The target is a DauR-like helix-turn-helix domain-containing transcriptional regulator from Actinomycetota, and the sequence used here may be just one domain of it. Its binding site combines a largely hydrophobic surface, built from helices and strands near the N-terminus, with a more polar helical patch further along the chain.

Target sequence: MPHPLLEAVRPLVDAMGGELLAPAAAAPEDVVLRWEGEEVVAVRLPGLGDDSLDRIVEGLERVHGPLAALDRRTKQDLVRQLEARGAFTVRHGVETVAAALGVSRFTVYNYLRHVNEQRAKER

The starting design, a 66-residue minibinder: SLSFAEVRAKMLERAKQYPGFEPTPAALHMLDGVVKIYMKATDGMSDKDKELVRDEYVKLFVAFLQ

Modelled complex:
């Protein structure tokens, strides 16, 4: 019989594009899930890399719903979040995010400029 | 059993205990999706088991944002 926690988290892990693995196989960046103090399963979420940004975007869409339907402020916040995670240092990162948000590359660059201006104010 | 709003509030309260979590508009919108998946996945479980699963859902939610 599968552990109840494993069955309960599988829909979220699948939506996020994550991978289930034995706790003993977990790397420090993996998420170890526990049940009443005992390690049950570890989850490897998609990391940023050359081919992983598409999977992160797909996971965002599965949990969020269509990203293109988000309002402008939420799109801006998502760009800020993705920038902090290094999405725009990945090959084709701007193009991938623009396509997902249903905006032009120009709009993404404007959002990124806004992020940089906000950081300057927070210093 | 807890409503959508009550589940959402409990998850948000728990998420705020994680270092680095910021309740931005994007994070809060994502949380709605997480709550919907949680409620479907835990339907029929005991209240105690639902609470235990909810804590692990928050752990995944915060990790996914980072």

The binder's third helix lies across the target's L12, M16, L33 and W35, while its second helix reaches the target's H64, R73 and D77. Each round makes one change to the working design, the best version so far. All structures and outcomes here are computed predictions, unverified by experiment.

Round 1 tries H29M in the binder's second helix, where the histidine hydrogen-bonds to the target's H64 and rests against H64 and L70. Swapping in methionine is predicted to leave an equally good binder. It keeps both neighbours without the hydrogen bond, which suggests that bond is dispensable.

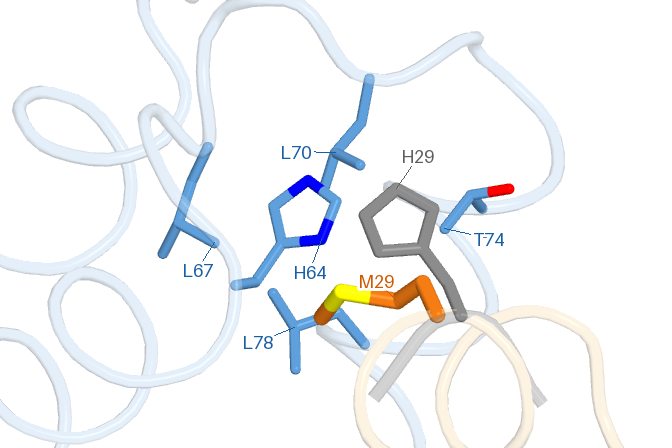
H29M beside the target's H64 and L70, with the old side chain in gray, the new one in orange and target residues in blue. The close-ups each come from a single predicted structure, whose polar contacts are dashed; some don't hold up in repeat predictions, and the text doesn't count them.

Round 2 makes E56A in the third helix. The glutamate lies against the target's L5, L33 and R34 and hydrogen-bonds to the backbone of R34. With alanine, the modelled binder ends up binding about as well as before. Only the L33 contact survives, but the binder's K59 and L60 pick up the target's L33 and V9 respectively, perhaps offsetting the loss.

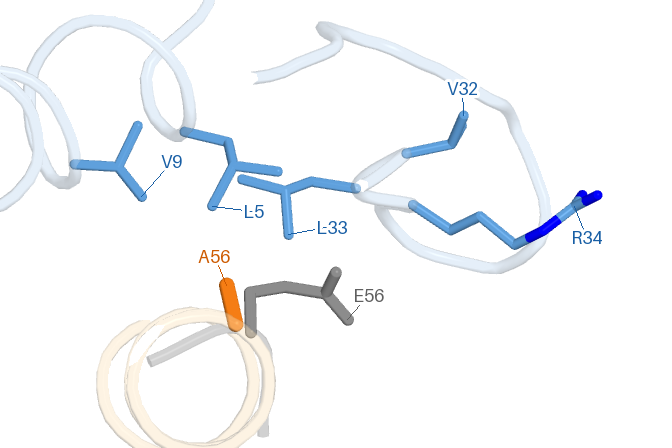
E56A with the target's L5, L33 and R34.

Round 3 tests Q66Y at the binder's tail, whose backbone hydrogen-bonds to the target's R85. Against the working design, the prediction comes out equivalent. The bond disappears and tyrosine only grazes R85, so this residue probably contributes little.

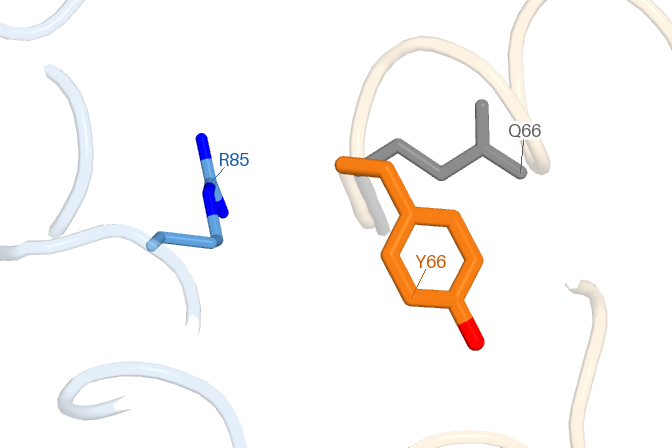
Q66Y with the target's R85.

Round 4 brings E56G, replacing the same glutamate that meets the target's L5, L33 and R34. Under this change, predicted affinity goes up, and E56G joins the working design. Glycine hardly reaches L33, but the binder's K59 and L60 gain the same contacts as with alanine, and its Y57 now also settles on the target's A8. Since alanine brought no gain, removing the charge cannot be the whole story. Losing the remaining methyl group may let the helix sit more snugly.

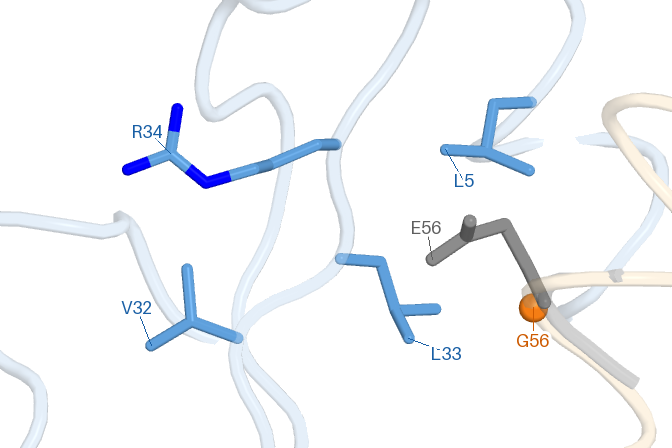
E56G with the target's L5, L33 and R34.

Round 5 tries H29L, with the histidine now resting on the target's H64, L70 and T74. Predicted binding moves in neither direction. Leucine keeps those neighbours and adds a backbone hydrogen bond to H64, while the binder's F64 loses the target's G59. As with methionine, filling the space seems to be enough.

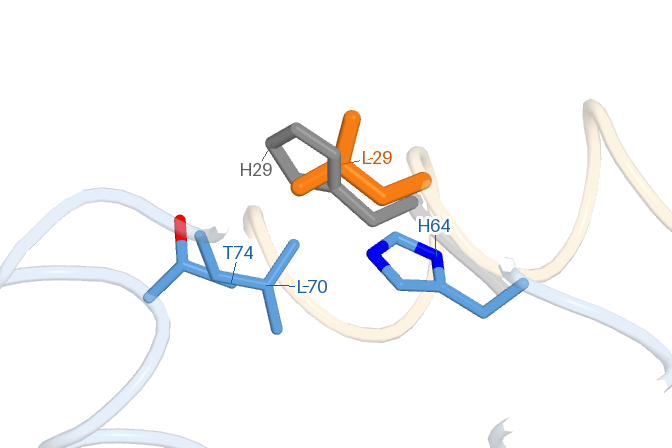
H29L with the target's H64, L70 and T74.

Round 6 makes K59A in the third helix, where lysine lies along the target's strand residues V31 and L33 and hydrogen-bonds to the backbone of V32. The computed hold is neither tighter nor looser. Alanine gives up the bond and most of the contact. The cost of pinning down a flexible lysine may have cancelled much of their value.

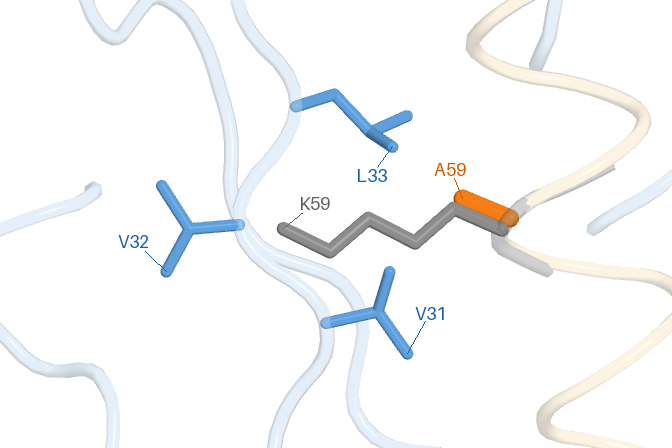
K59A with the target's V31, V32 and L33.

Round 7 tests F61Y, at a third-helix phenylalanine that only brushes the target's M16. Swapping in tyrosine is predicted to make a stronger binder, and the change is carried forward. The new ring still just brushes M16, while the binder's H29 regains its hydrogen bond to the target's H64 and loses touch with T74. These contacts don't clearly explain the gain.

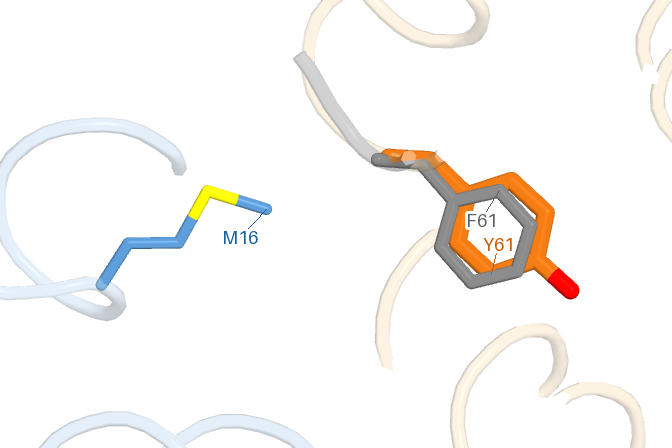
F61Y with the target's M16.

Round 8 makes M30G in the second helix, where methionine presses on the target's V63 and H64. The modelled binder ends up binding better, so M30G enters the working design. Glycine makes only glancing contact with either residue. Elsewhere, the binder's H29 gains the target's T74, its Y61 settles on the target's M16, and its F64 trades the target's L45 for V63. The methionine may have been a spacer that kept other side chains from seating fully.

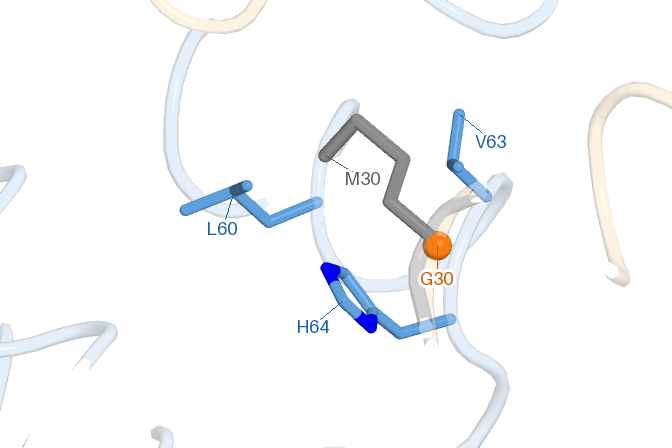
M30G with the target's L60, V63 and H64.

Round 9 tries L52Y, at a third-helix leucine that sits against the target's W35 and E36. Compared with the working design, predicted binding is equivalent. Tyrosine touches the same pair, while the binder's V53 loses contact with W35, so the larger ring appears to offer no net benefit.

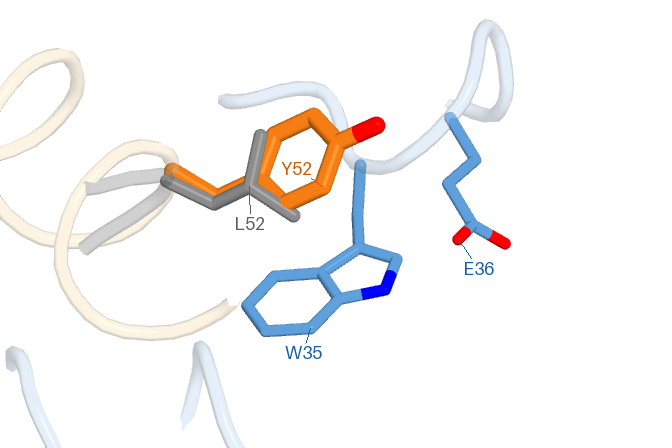
L52Y with the target's W35 and E36.

Round 10 tests T24S in the loop before the second helix, where threonine both touches and hydrogen-bonds to the target's D77. Under this change, computed affinity holds steady. Serine loses the packing but hydrogen-bonds to the target's D77 and R80, plausibly an even trade.

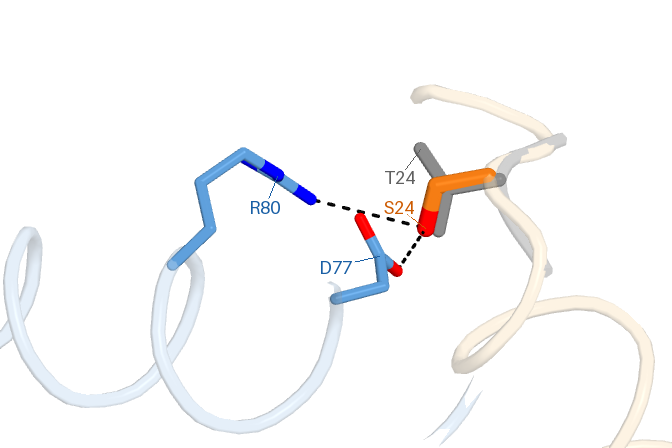
T24S with the target's D77 and R80.

Round 11 makes L65T at the end of the third helix, where leucine skims the target's Q81 and R85. Predicted binding shows no real shift. The new residue's backbone hydrogen-bonds to Q81, but the binder's F64 loses its bond to R85, and the binder's L60 replaces Y61 against the target's M16. The gains and losses seem to balance.

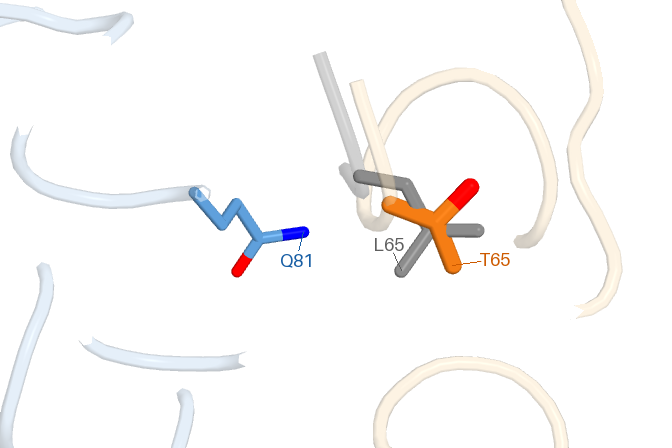
L65T with the target's Q81.

Round 12 tries A26R near the start of the second helix. Alanine nestles against the target's D77 and L78, with a backbone hydrogen bond to D77. The predicted hold becomes far looser, and the change is dropped. Arginine actually reaches more of the target, adding H64 and a hydrogen bond to Q81, though the binder's F64 loses its bond to the target's R85. The likely trouble is a long, charged side chain crowding a tight space, at a cost that new contacts cannot repay.

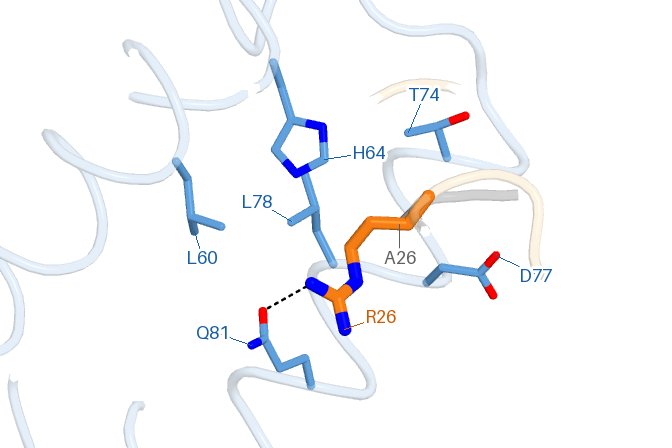
A26R with the target's H64, D77, L78 and Q81.

Round 13 brings L65I, revisiting the leucine that skims the target's Q81 and R85. Swapping in isoleucine is expected to leave binding about as strong. It makes fuller contact with Q81, but hydrophobic packing on this polar edge apparently counts for little.

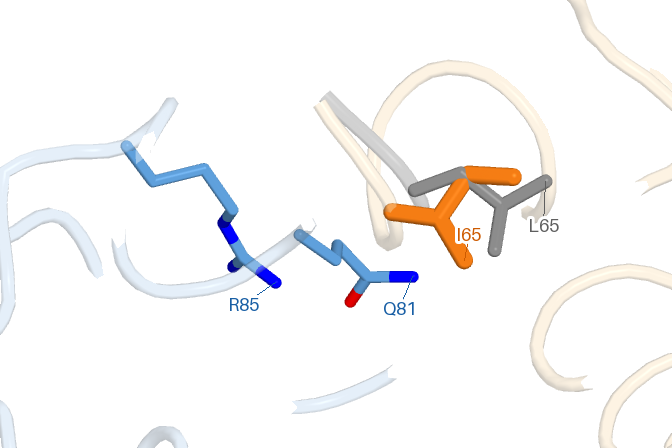
L65I with the target's Q81 and R85.

Round 14 tests L65Q, a polar replacement for that same lightly engaged leucine. The modelled binder ends up binding much as before. Glutamine only grazes the target's Q81, and the contacts elsewhere shift as they did with threonine. The position seems largely indifferent to these side chains.

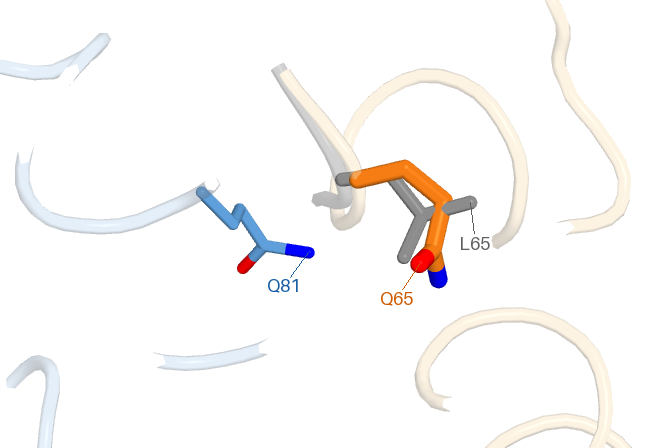
L65Q with the target's Q81.

Round 15 makes P25Y at the head of the second helix, where proline leans on the target's R73 and D77. Set against the working design, the prediction is equivalent. Tyrosine keeps both contacts and hydrogen-bonds to R73 and, through its backbone, to D77. However, the binder's T24 loses its own bond to D77 and its Y61 slips off the target's M16, which may cancel the benefit.

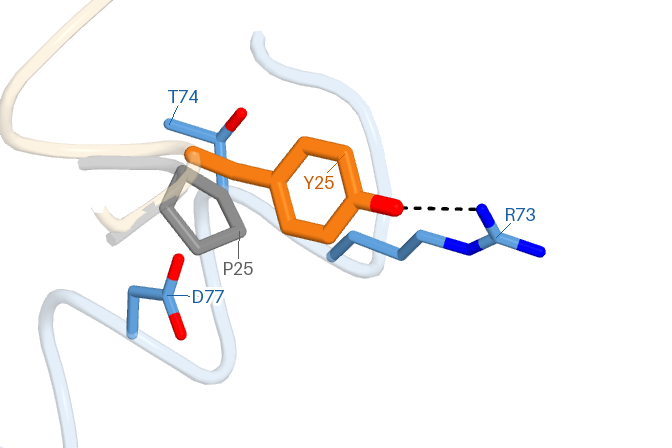
P25Y with the target's R73, T74 and D77.

Round 16 tries M45Y, at a loop methionine that scarcely reaches the target's P4 and A8. Under this change, predicted affinity stays level. Tyrosine lies against both and hydrogen-bonds to the backbone of P4. The contacts alone don't explain why this brings no gain.

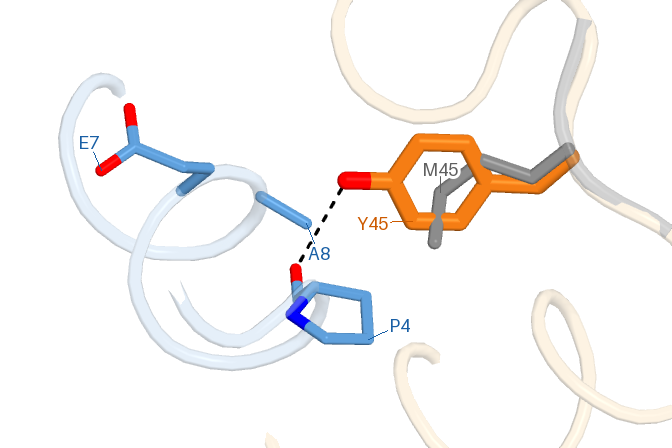
M45Y with the target's P4, E7 and A8.

Round 17 tests A26G, at the alanine tucked against the target's D77 and L78. Computed binding trends neither up nor down. Glycine loses the side-chain contacts but keeps the backbone hydrogen bond to D77. Taken with arginine, this suggests that being small matters more here than the methyl group's packing.

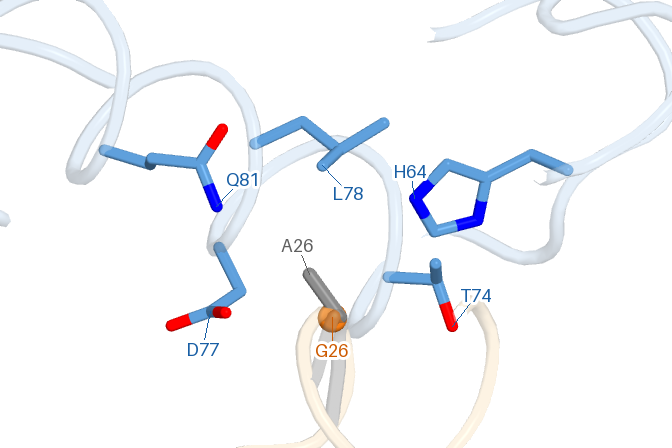
A26G with the target's D77 and L78.

Round 18 makes F64N in the third helix. The phenylalanine sits among the target's M16, G59, L60 and V63, with its backbone hydrogen-bonded to R85. The predicted hold is looser, so phenylalanine stays. Asparagine keeps the backbone bond and touches the target's M16 and L45 but loses G59, L60 and V63, and the binder's Y61 comes away from M16. A small polar amide is probably a poor substitute for a ring in this hydrophobic pocket.

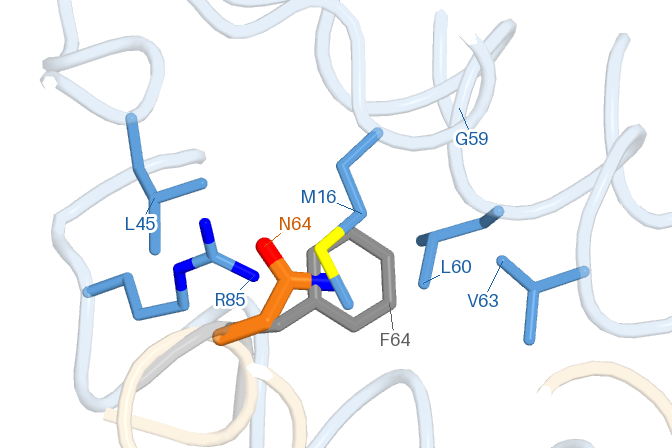
F64N with the target's M16, L45, G59, L60, V63 and R85.

The best design overall carries E56G, F61Y and M30G. It is predicted to bind far better than the starting design, and its interface is modelled with confidence.

Final sequence: SLSFAEVRAKMLERAKQYPGFEPTPAALHGLDGVVKIYMKATDGMSDKDKELVRDGYVKLYVAFLQ

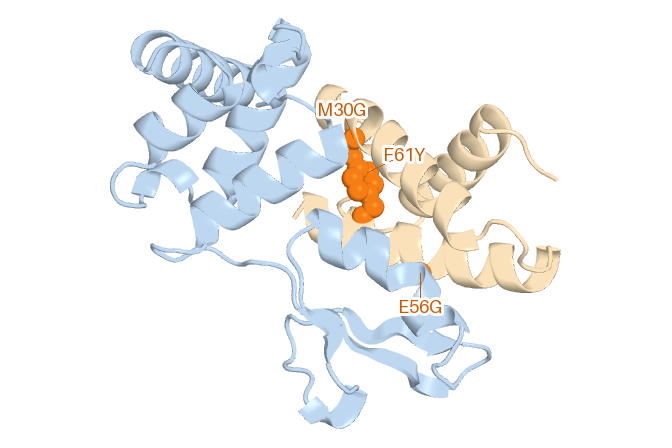
The whole final complex, with the target in pale blue, the binder in pale orange and the side chains that differ from the start as orange spheres.

For this target, the predictions favor a close-fitting hydrophobic face. The binder's V34, I37, Y57 and L60 gather around the target's L12, and its L52 and V53 cover the target's W35, beside a salt bridge from the binder's K48 to the target's E36. Of these, only position 52 was varied, so their roles are read mainly from the structure. The evidence is more direct at binder position 64, which favors a large hydrophobic ring over a small polar group, and at 61, which favors tyrosine over phenylalanine.

The predictions also favor leaving room, with glycine at binder positions 30 and 56 and alanine or glycine at 26. Glycine usually destabilizes helices, so its advantage at 30 and 56 probably reflects this particular fit. Binder position 29 accepts histidine, methionine or leucine, and positions 24, 25, 45, 52, 59, 65 and 66 tolerate the changes tried, with no predicted reward for extra hydrogen bonds. What to avoid is a bulky, charged side chain at 26 and a small polar one at 64.